# Side-chain replacements in a minibinder against an IrrE N-terminal-like domain

Target sequence: MPSSDTTNVLRLSEVSSVELKSLLEKYDLQLIISPLNEAIPGSFWGDEEAGLIHNKVYARLDTPIHSIFHESCHFICMTQARREQLHTNAGGTQDEENAVCYLQLLLCNEIGAITAEKMMGDMDTWGYNFMLGSCRAWFEQDAKDSSQWLIDHKIISNDETPTYLLRQ

Starting binder: DREARRAEFREIMAAHRARAARLKDIDRDHVERLFDYYEELDRRDDDVFVAIGRVAAHLERLLDKEEERERAQ

In silico complex, binder last:
Amino acid sequence: MPSSDTTNVLRLSEVSSVELKSLLEKYDLQLIISPLNEAIPGSFWGDEEAGLIHNKVYARLDTPIHSIFHESCHFICMTQARREQLHTNAGGTQDEENAVCYLQLLLCNEIGAITAEKMMGDMDTWGYNFMLGSCRAWFEQDAKDSSQWLIDHKIISNDETPTYLLRQ
Amino acid sequence: DREARRAEFREIMAAHRARAARLKDIDRDHVERLFDYYEELDRRDDDVFVAIGRVAAHLERLLDKEEERERAQ
Repeated sequence: MPSSDTTNVLRLSEVSSVELKSLLEKYDLQLIISPLNEAIPGSFWGDEEAGLIHNKVYARLDTPIHSIFHESCHFICMTQARREQLHTNAGGTQDEENAVCYLQLLLCNEIGAITAEKMMGDMDTWGYNFMLGSCRAWFEQDAKDSSQWLIDHKIISNDETPTYLLRQ
Repeated sequence: DREARRAEFREIMAAHRARAARLKDIDRDHVERLFDYYEELDRRDDDVFVAIGRVAAHLERLLDKEEERERAQ
């Protein structure tokens, strides 16, 4: 398949770092902005994608917002034992991975320059490959188990409001 | 139909592996970590297609960039 054109996905340089840092700090996460042209510490994917080491999310100004949220939501959704040992790969089970995607769509609305609609489009462009053919279709028609997973772990309340708690 | 999606990704990833093998100046350790991650995902029963899709798309972009760089030399 030809590569998607990722030029237009939303990047860190286009949003308020103050707002983003404030949101992440509610979860005991620290956003660290790395210099351009340096490798991003802890980046599993490499290139401009965000890195996660312990409670630090590393990014550059060219890092996509979806990548920062995805790594941050992995931190929120993993067990405390995994958080303490984490260096690069934040991946988990299918249920956890889907919950991470669901949570990032809920949290992104807290940043003024970001909408869930933009995040969904950017995740599709980037190749997240959601069931039903798009992030929106998955989120609206097939993500009930992910919402319930987050509720069960007290990461969101029954009305899908973030609790700002981490999974135990 | 999940079997069909897995078979499709296996074909895509096999093509990616062949492309990577032909490139002279590529970070082999990084590329092998991505293929190892895909193979772990493909062995699982839980059909983590979000993660499978991301690794396939990431490798596509990486290979496109590296092939373009070699053609420009």

The target is an IrrE N-terminal-like domain-containing protein from Thiotrichales, possibly a single domain of it. The site is mostly loops, offering aromatic residues (Phe44, Trp45, Trp126, Tyr128, Phe130), acids (Asp47, Glu49) and the amide of Asn129, with Gln94 and Glu97 on a helix.

The binder has 73 residues. Helix 1 meets target Asn129, helix 2 meets target Phe44 and Trp45, the following loop lies against target Gln94, and helix 3 reaches both aromatic and acidic residues. All structures and outcomes here are computed, not measured. Each trial modifies the incumbent, the best design so far, and replacements are always in the binder.

## 1. Glutamine in place of His30, glutamate in place of Asp64

Binding is examined for this double replacement, and the predicted result is parity with the incumbent. On helix 2, His30 only grazes target Phe44 and Trp45, and glutamine grazes Trp45. Neither acid at position 64, on helix 3, has a steady partner. Binder Lys65 loses its salt bridge to target Asp47 at no evident cost. Neither replacement is kept.

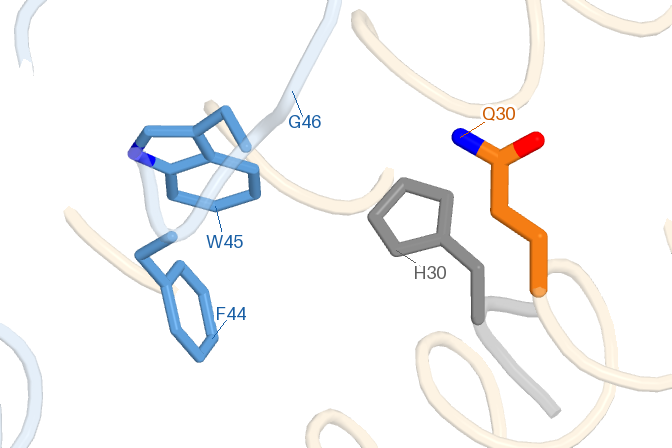
Glutamine in place of His30 near target Phe44, Trp45 and Gly46, with the old side chain gray, the new one orange and target residues blue. Throughout, dashed lines are the polar contacts of just the one model drawn; a bond that most other predictions lack is treated as absent in the text.

## 2. Phenylalanine in place of Leu34, isoleucine in place of Arg54

When modeled, this pair appears to impair binding severely. Leu34 on helix 2 rests against target Trp45. Arg54 on helix 3 lies against target Trp45 and Tyr128, pairs with Glu49, and hydrogen-bonds to His70 and Tyr128. The variant cannot be placed reliably on the target. Isoleucine's lack of charge and side-chain donors is a plausible cause, but the replacements are not separated. Both are dropped.

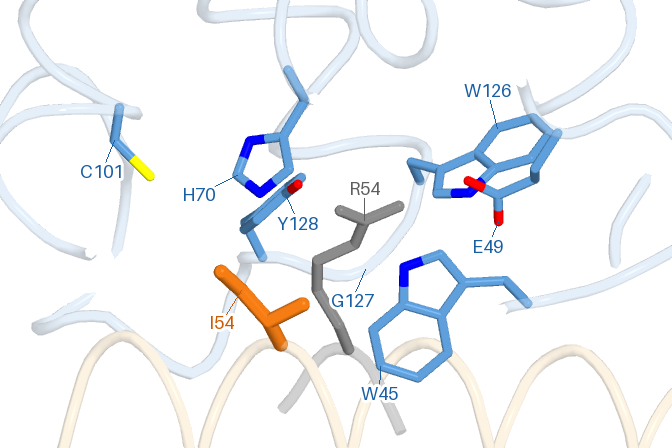
Isoleucine in place of Arg54, with target Trp45, Glu49, His70 and Tyr128 among the residues drawn.

## 3. Glutamate in place of Arg44, lysine in place of Glu60

Our model suggests that these charge reversals hinder recognition of the target. Loop residue Arg44 hydrogen-bonds to the backbone of target Gly92, while glutamate finds no partner. Nearby, binder Asp46 loses its bond to target Gln94, and binder Val48 leaves target Glu97. Position 60 on helix 3 gives up only a faint contact with target Ser3, so a loosened loop seems the likelier explanation. The incumbent stays.

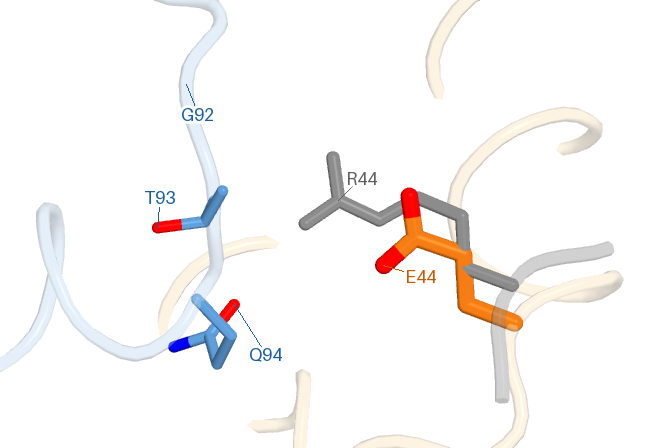
Glutamate in place of Arg44 near target Gly92, Thr93 and Gln94.

## 4. Tyrosine in place of Phe9

The predicted effect of this replacement is much weaker binding. Phe9 on helix 1 sits against target Asn129, whereas tyrosine hydrogen-bonds to it. Binder Arg5 loses its own bond to that asparagine, and binder Asp46 releases target Gln94. The added hydroxyl may compete with Arg5, and new helix 2 contacts with target Phe44 apparently do not compensate. Phe9 remains.

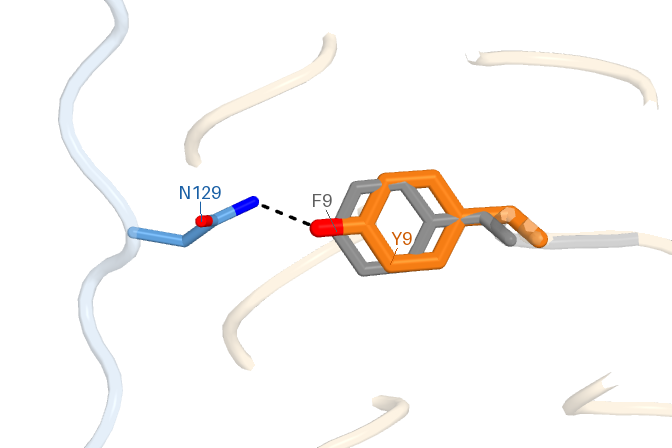
Tyrosine in place of Phe9 beside target Asn129.

## 5. Methionine in place of Phe49

In this binder, methionine here is predicted to reduce binding sharply. Phe49 on helix 3 leans on target Met131, while methionine only skims Met131 and Asn129. Binder Phe9 also loses its packing against target Asn129, and the binder loop holds target Gln94 less closely. A rigid ring may brace this region better than a flexible chain. Phe49 is kept.

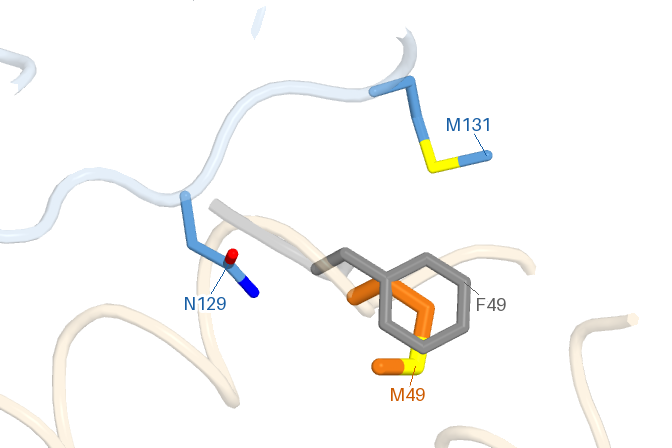
Methionine in place of Phe49 near target Asn129 and Met131.

## 6. Glutamate in place of Leu34

Binding is computed for this variant, and the result is a large loss relative to the incumbent. Leucine gives target Trp45 a nonpolar partner, and with glutamate no dependable complex emerges. Burying a carboxylate against the indole ring, near acidic target residues, is probably costly. Leu34 is retained.

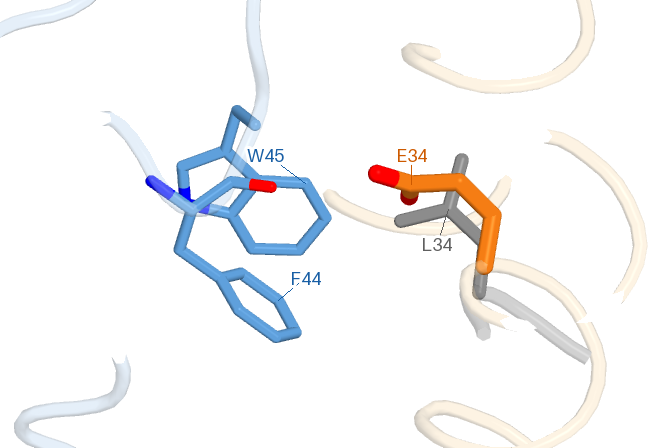
Glutamate in place of Leu34, overlaid on the incumbent's pose, with target Phe44 and Trp45.

## 7. Threonine in place of Arg5

The change modeled here, on helix 1, appears to impair binding. Arg5 hydrogen-bonds to target Asn129, while threonine makes no lasting contact. It can donate a hydrogen bond too, but is presumably too short to reach. The incumbent is unchanged.

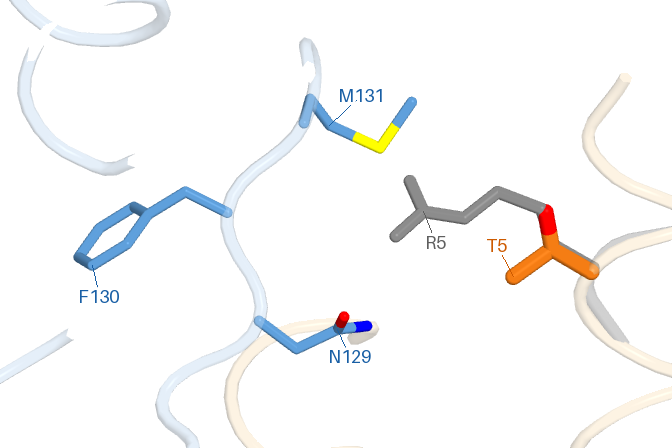
Threonine in place of Arg5 with target Asn129, Phe130 and Met131.

## 8. Isoleucine in place of Asp47

Our model suggests that this loop replacement enhances recognition. Binder Asp47 hydrogen-bonds through its backbone to target Gln94. Isoleucine only brushes that residue, but neighboring binder Asp46 now settles against target Thr93. These contacts do not clearly explain the gain, though removing a charge near an acidic surface or restricting the loop's shape could help. Ile47 is carried forward in the new incumbent.

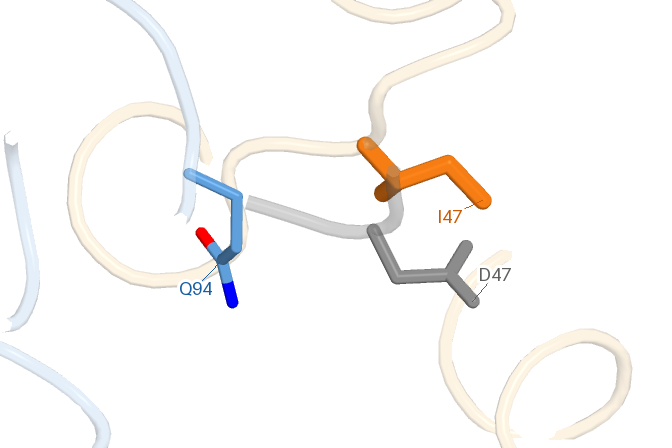
Isoleucine in place of binder Asp47 beside target Gln94.

## 9. Threonine in place of Ala51

The expected effect is that binding gets far weaker. Ala51 on helix 3 scarcely meets target Trp45, whereas threonine presses against it. Meanwhile, binder Arg5, Asp46 and Phe49 lose contacts with target Asn129, Thr93 and Gln94, respectively. The branched side chain may act as a wedge, gaining local contact while shifting the rest of the interface. Ala51 stays.

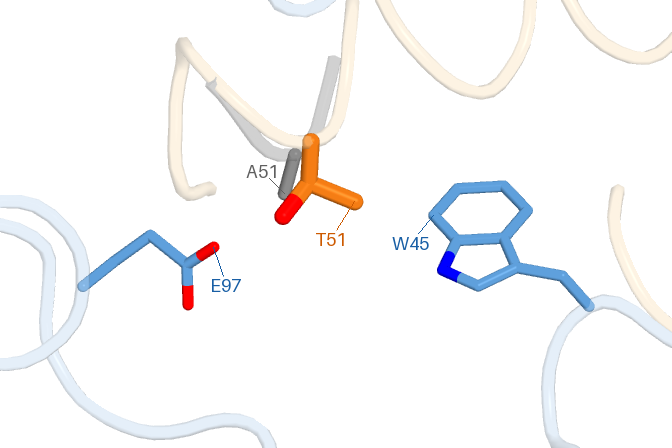
Threonine in place of Ala51 with target Trp45 and Glu97.

## 10. Histidine in place of Arg5, lysine in place of Phe49

In this binder, the pair reduces predicted binding. The incumbent's Arg5 hydrogen-bonds to target Asn129 and the Phe130 backbone and lies along Met131, while histidine hardly reaches Asn129. Lys49 trades a backbone bond to target Gln94 for contacts with Asn129 and Met131, and binder Phe9 loses its packing. Lysine thus takes over some of Arg5's partners, seemingly without making up the difference. Neither replacement is kept.

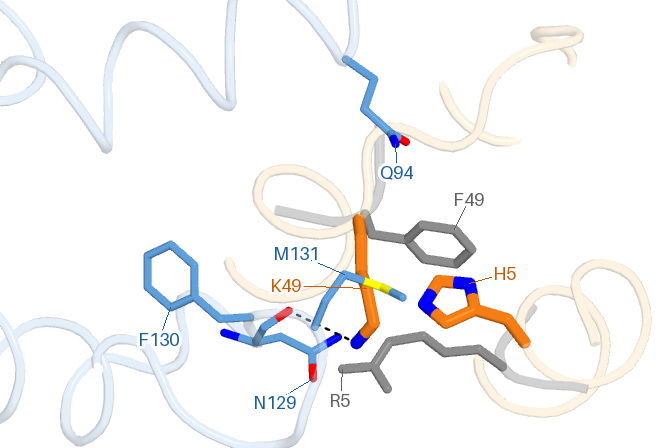
Histidine in place of Arg5 and lysine in place of Phe49, with target Gln94, Asn129, Phe130 and Met131.

## 11. Lysine in place of Arg5

Binding is examined for the lysine variant, and the prediction is about level with the incumbent. Lysine keeps a hydrogen bond to target Asn129 and the packing against Met131, though not the bonds to the target backbone. Set beside threonine and histidine, this suggests that a long, positively charged donor suits the position. Arg5 stays.

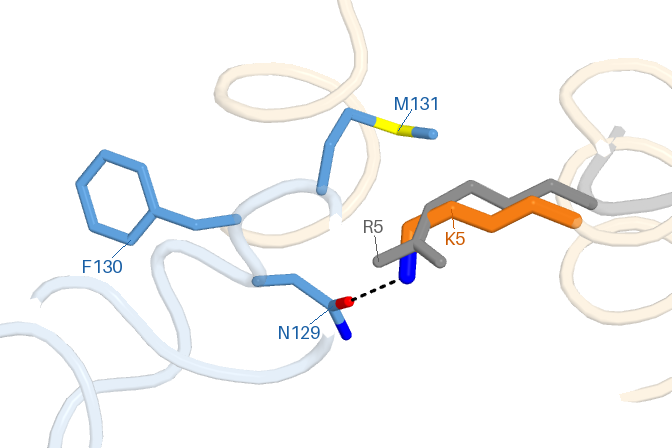
Lysine in place of Arg5 with target Asn129, Phe130 and Met131.

## 12. Alanine in place of Arg61

This helix 3 truncation, as modeled, appears to impair binding greatly. Arg61 lies against target Trp126 and hydrogen-bonds to its backbone. A methyl group offers neither the reach nor the donor, and the variant has no trustworthy docked position, which suggests that Arg61 is an anchor. It is retained.

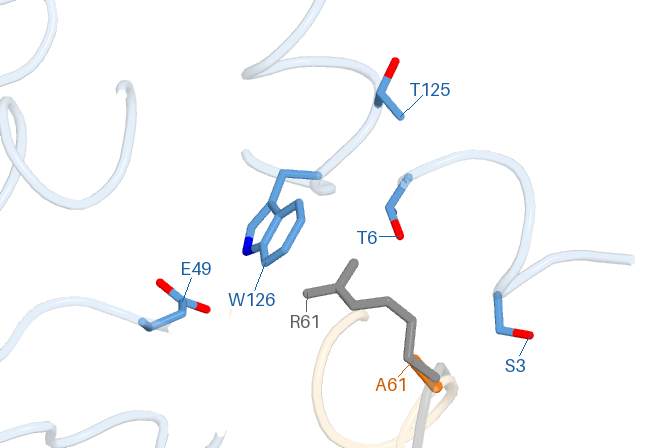
Alanine in place of Arg61 with target Ser3, Thr6, Glu49, Thr125 and Trp126.

## 13. Lysine in place of Arg33

Our model suggests that this replacement has little effect on recognition. Arg33 on helix 2 has no steady partner, and lysine just brushes target Phe44. With charge conserved and little contact either way, the interface seems indifferent. The incumbent stands.

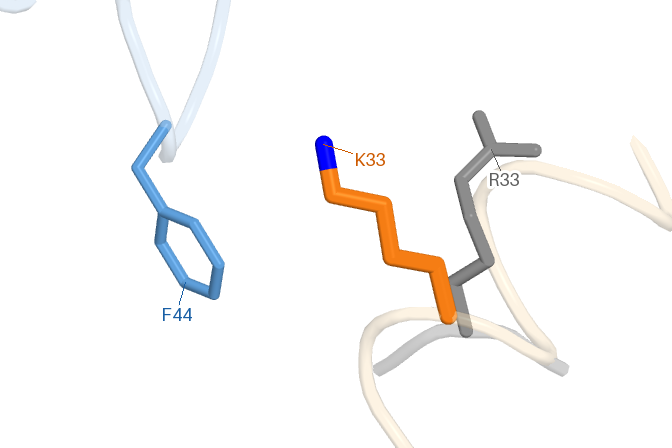
Lysine in place of Arg33 near target Phe44.

## 14. Lysine in place of His58

The predicted effect is stronger binding. On helix 3, both residues lie against target Trp45 and hydrogen-bond to its backbone, but lysine adds salt bridges to target Asp47 and Glu49. Its length and full positive charge probably suit this acidic patch. Elsewhere, binder Lys65 gives up its bridge to target Asp47, and binder His30 and Arg44 gain bonds to the target backbone. Lys58 joins Ile47 in the incumbent.

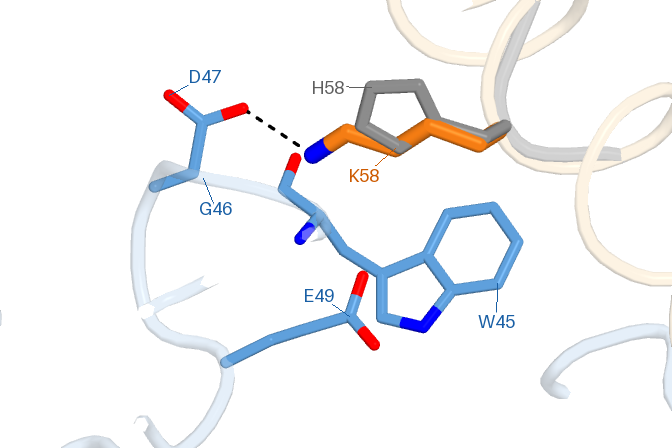
Lysine in place of His58 with target Trp45, Gly46, Asp47 and Glu49.

## 15. Lysine in place of Arg33, with Lys58 present

In the updated binder, this replacement is not expected to alter binding appreciably. Neither side chain at position 33 holds a target contact. Binder Arg44 loses its recently gained bond to the backbone of target Ala90, apparently without consequence. The replacement is not adopted.

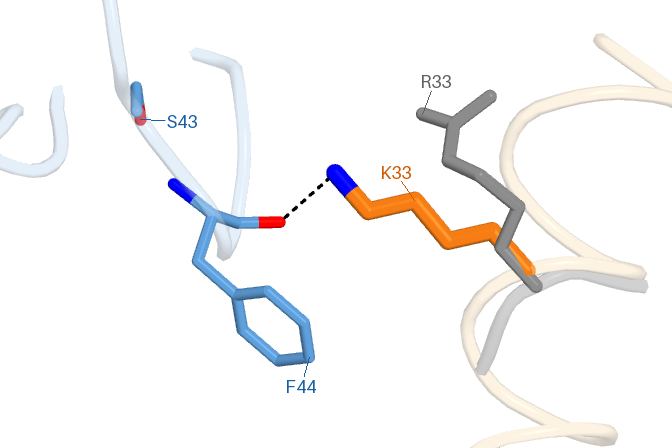
Lysine in place of Arg33 near target Ser43 and Phe44.

## 16. Lysine in place of Arg33, aspartate in place of Val48

Binding is computed for the double variant, and the result is a gain over the incumbent. Lys33 now rests on target Phe44 and hydrogen-bonds to its backbone. In the loop, Val48 touches target Thr93, Gln94 and Glu97, while aspartate keeps only Glu97, bringing like charges close. The backbones of binder Ile47 and Val50 gain bonds to target Gln94 and Asn129, respectively, although binder Arg5, Arg44 and Lys58 lose bonds to the target backbone.

Lys33 alone is neutral in trial 15, so Asp48 appears necessary for the gain, by itself or together with Lys33. A reseated loop may outweigh the repulsion. Both replacements are carried forward.

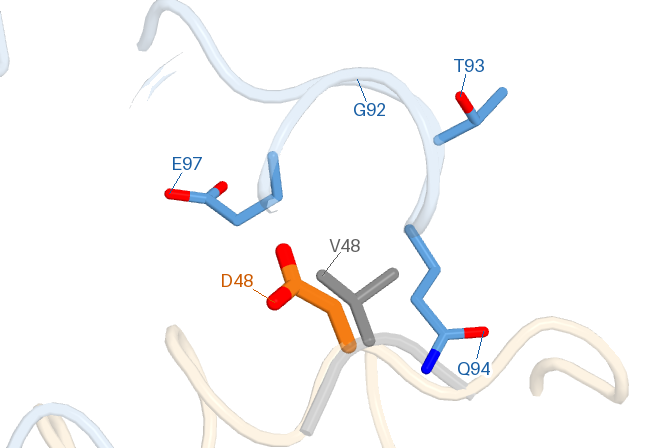
Aspartate in place of Val48 with target Gly92, Thr93, Gln94 and Glu97.

## 17. Threonine in place of Phe9, arginine in place of Phe49

When modeled, these replacements appear to impair binding heavily. Threonine loses Phe9's contact with target Asn129. Phe49 only skims that residue in the incumbent, whereas arginine bonds to its backbone and lies against target Met131. Binder Arg5 loses its hold on target Asn129, Phe130 and Met131. Competition from Arg49, removal of the rings, or both could be responsible. Neither is kept.

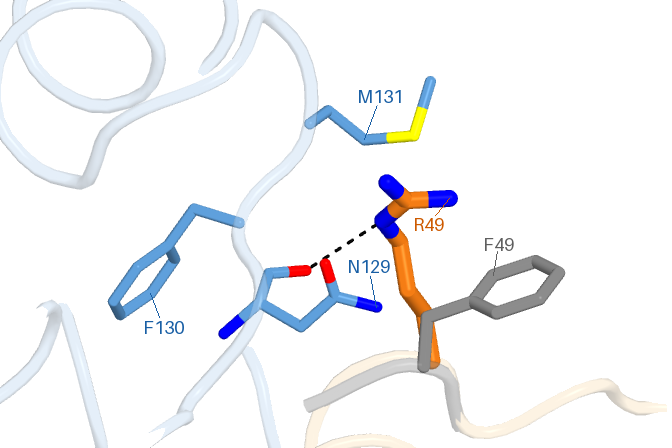
Arginine in place of Phe49 with target Asn129, Phe130 and Met131.

## 18. Glutamate in place of Asp48, lysine in place of Arg61

Our model suggests that this pair strongly hinders recognition. Arg61 lies against target Ser3, Thr6 and Trp126 and bonds to the Trp126 backbone, while lysine bonds only to Thr6. Position 48 shifts from target Glu97 to Gln94, which binder Asp46 releases. Both charges are conserved, so geometry probably matters. Losing target Trp126 echoes trial 12, but neither replacement is isolated. The incumbent stays.

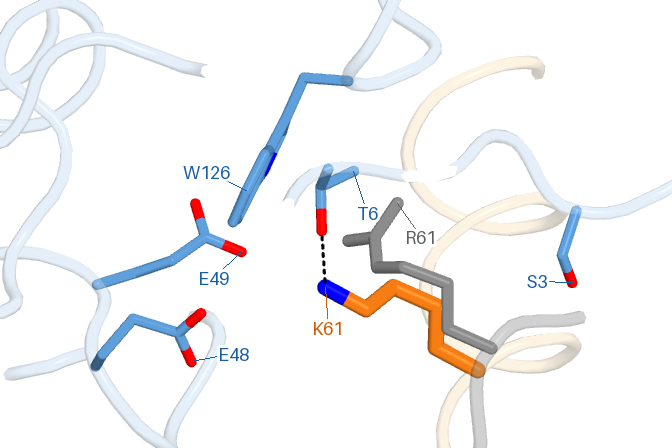
Lysine in place of Arg61 with target Ser3, Thr6, Glu48, Glu49 and Trp126.

## The resulting design and what the target favors

Best design: DREARRAEFREIMAAHRARAARLKDIDRDHVEKLFDYYEELDRRDDIDFVAIGRVAAKLERLLDKEEERERAQ

It carries Lys33, Ile47, Asp48 and Lys58. Its interface is confidently modeled, and its predicted binding is far better than that of the starting design.

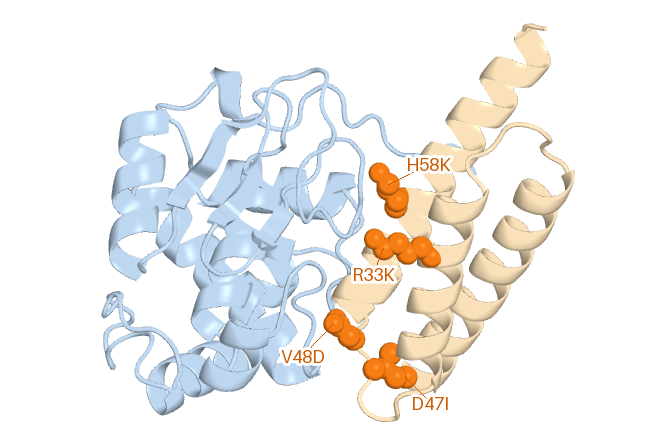
The whole final complex, with the target pale blue, the binder pale orange and side chains that differ from the start as orange spheres.

The predictions favor long, basic side chains on helix 3: Arg54 at target Trp45, Glu49 and Tyr128, Lys58 at target Asp47, and Arg61 against target Trp126. Around target Trp45 they favor nonpolar leucine at binder position 34 and small alanine at 51. Near target Asn129 and Met131 they favor arginine or lysine at binder position 5, with phenylalanines at 9 and 49. The binder loop facing target Gly92 to Glu97 does best with Arg44 retained, isoleucine at 47 and aspartate at 48, the last tested only alongside Lys33.

The predictions argue against an acid at binder position 34, threonine's extra bulk at 51, short side chains at 5 or 61, and polar groups at 9 or 49 that may compete for target Asn129. Across this site, a new local contact is often a poor trade when established contacts elsewhere give way.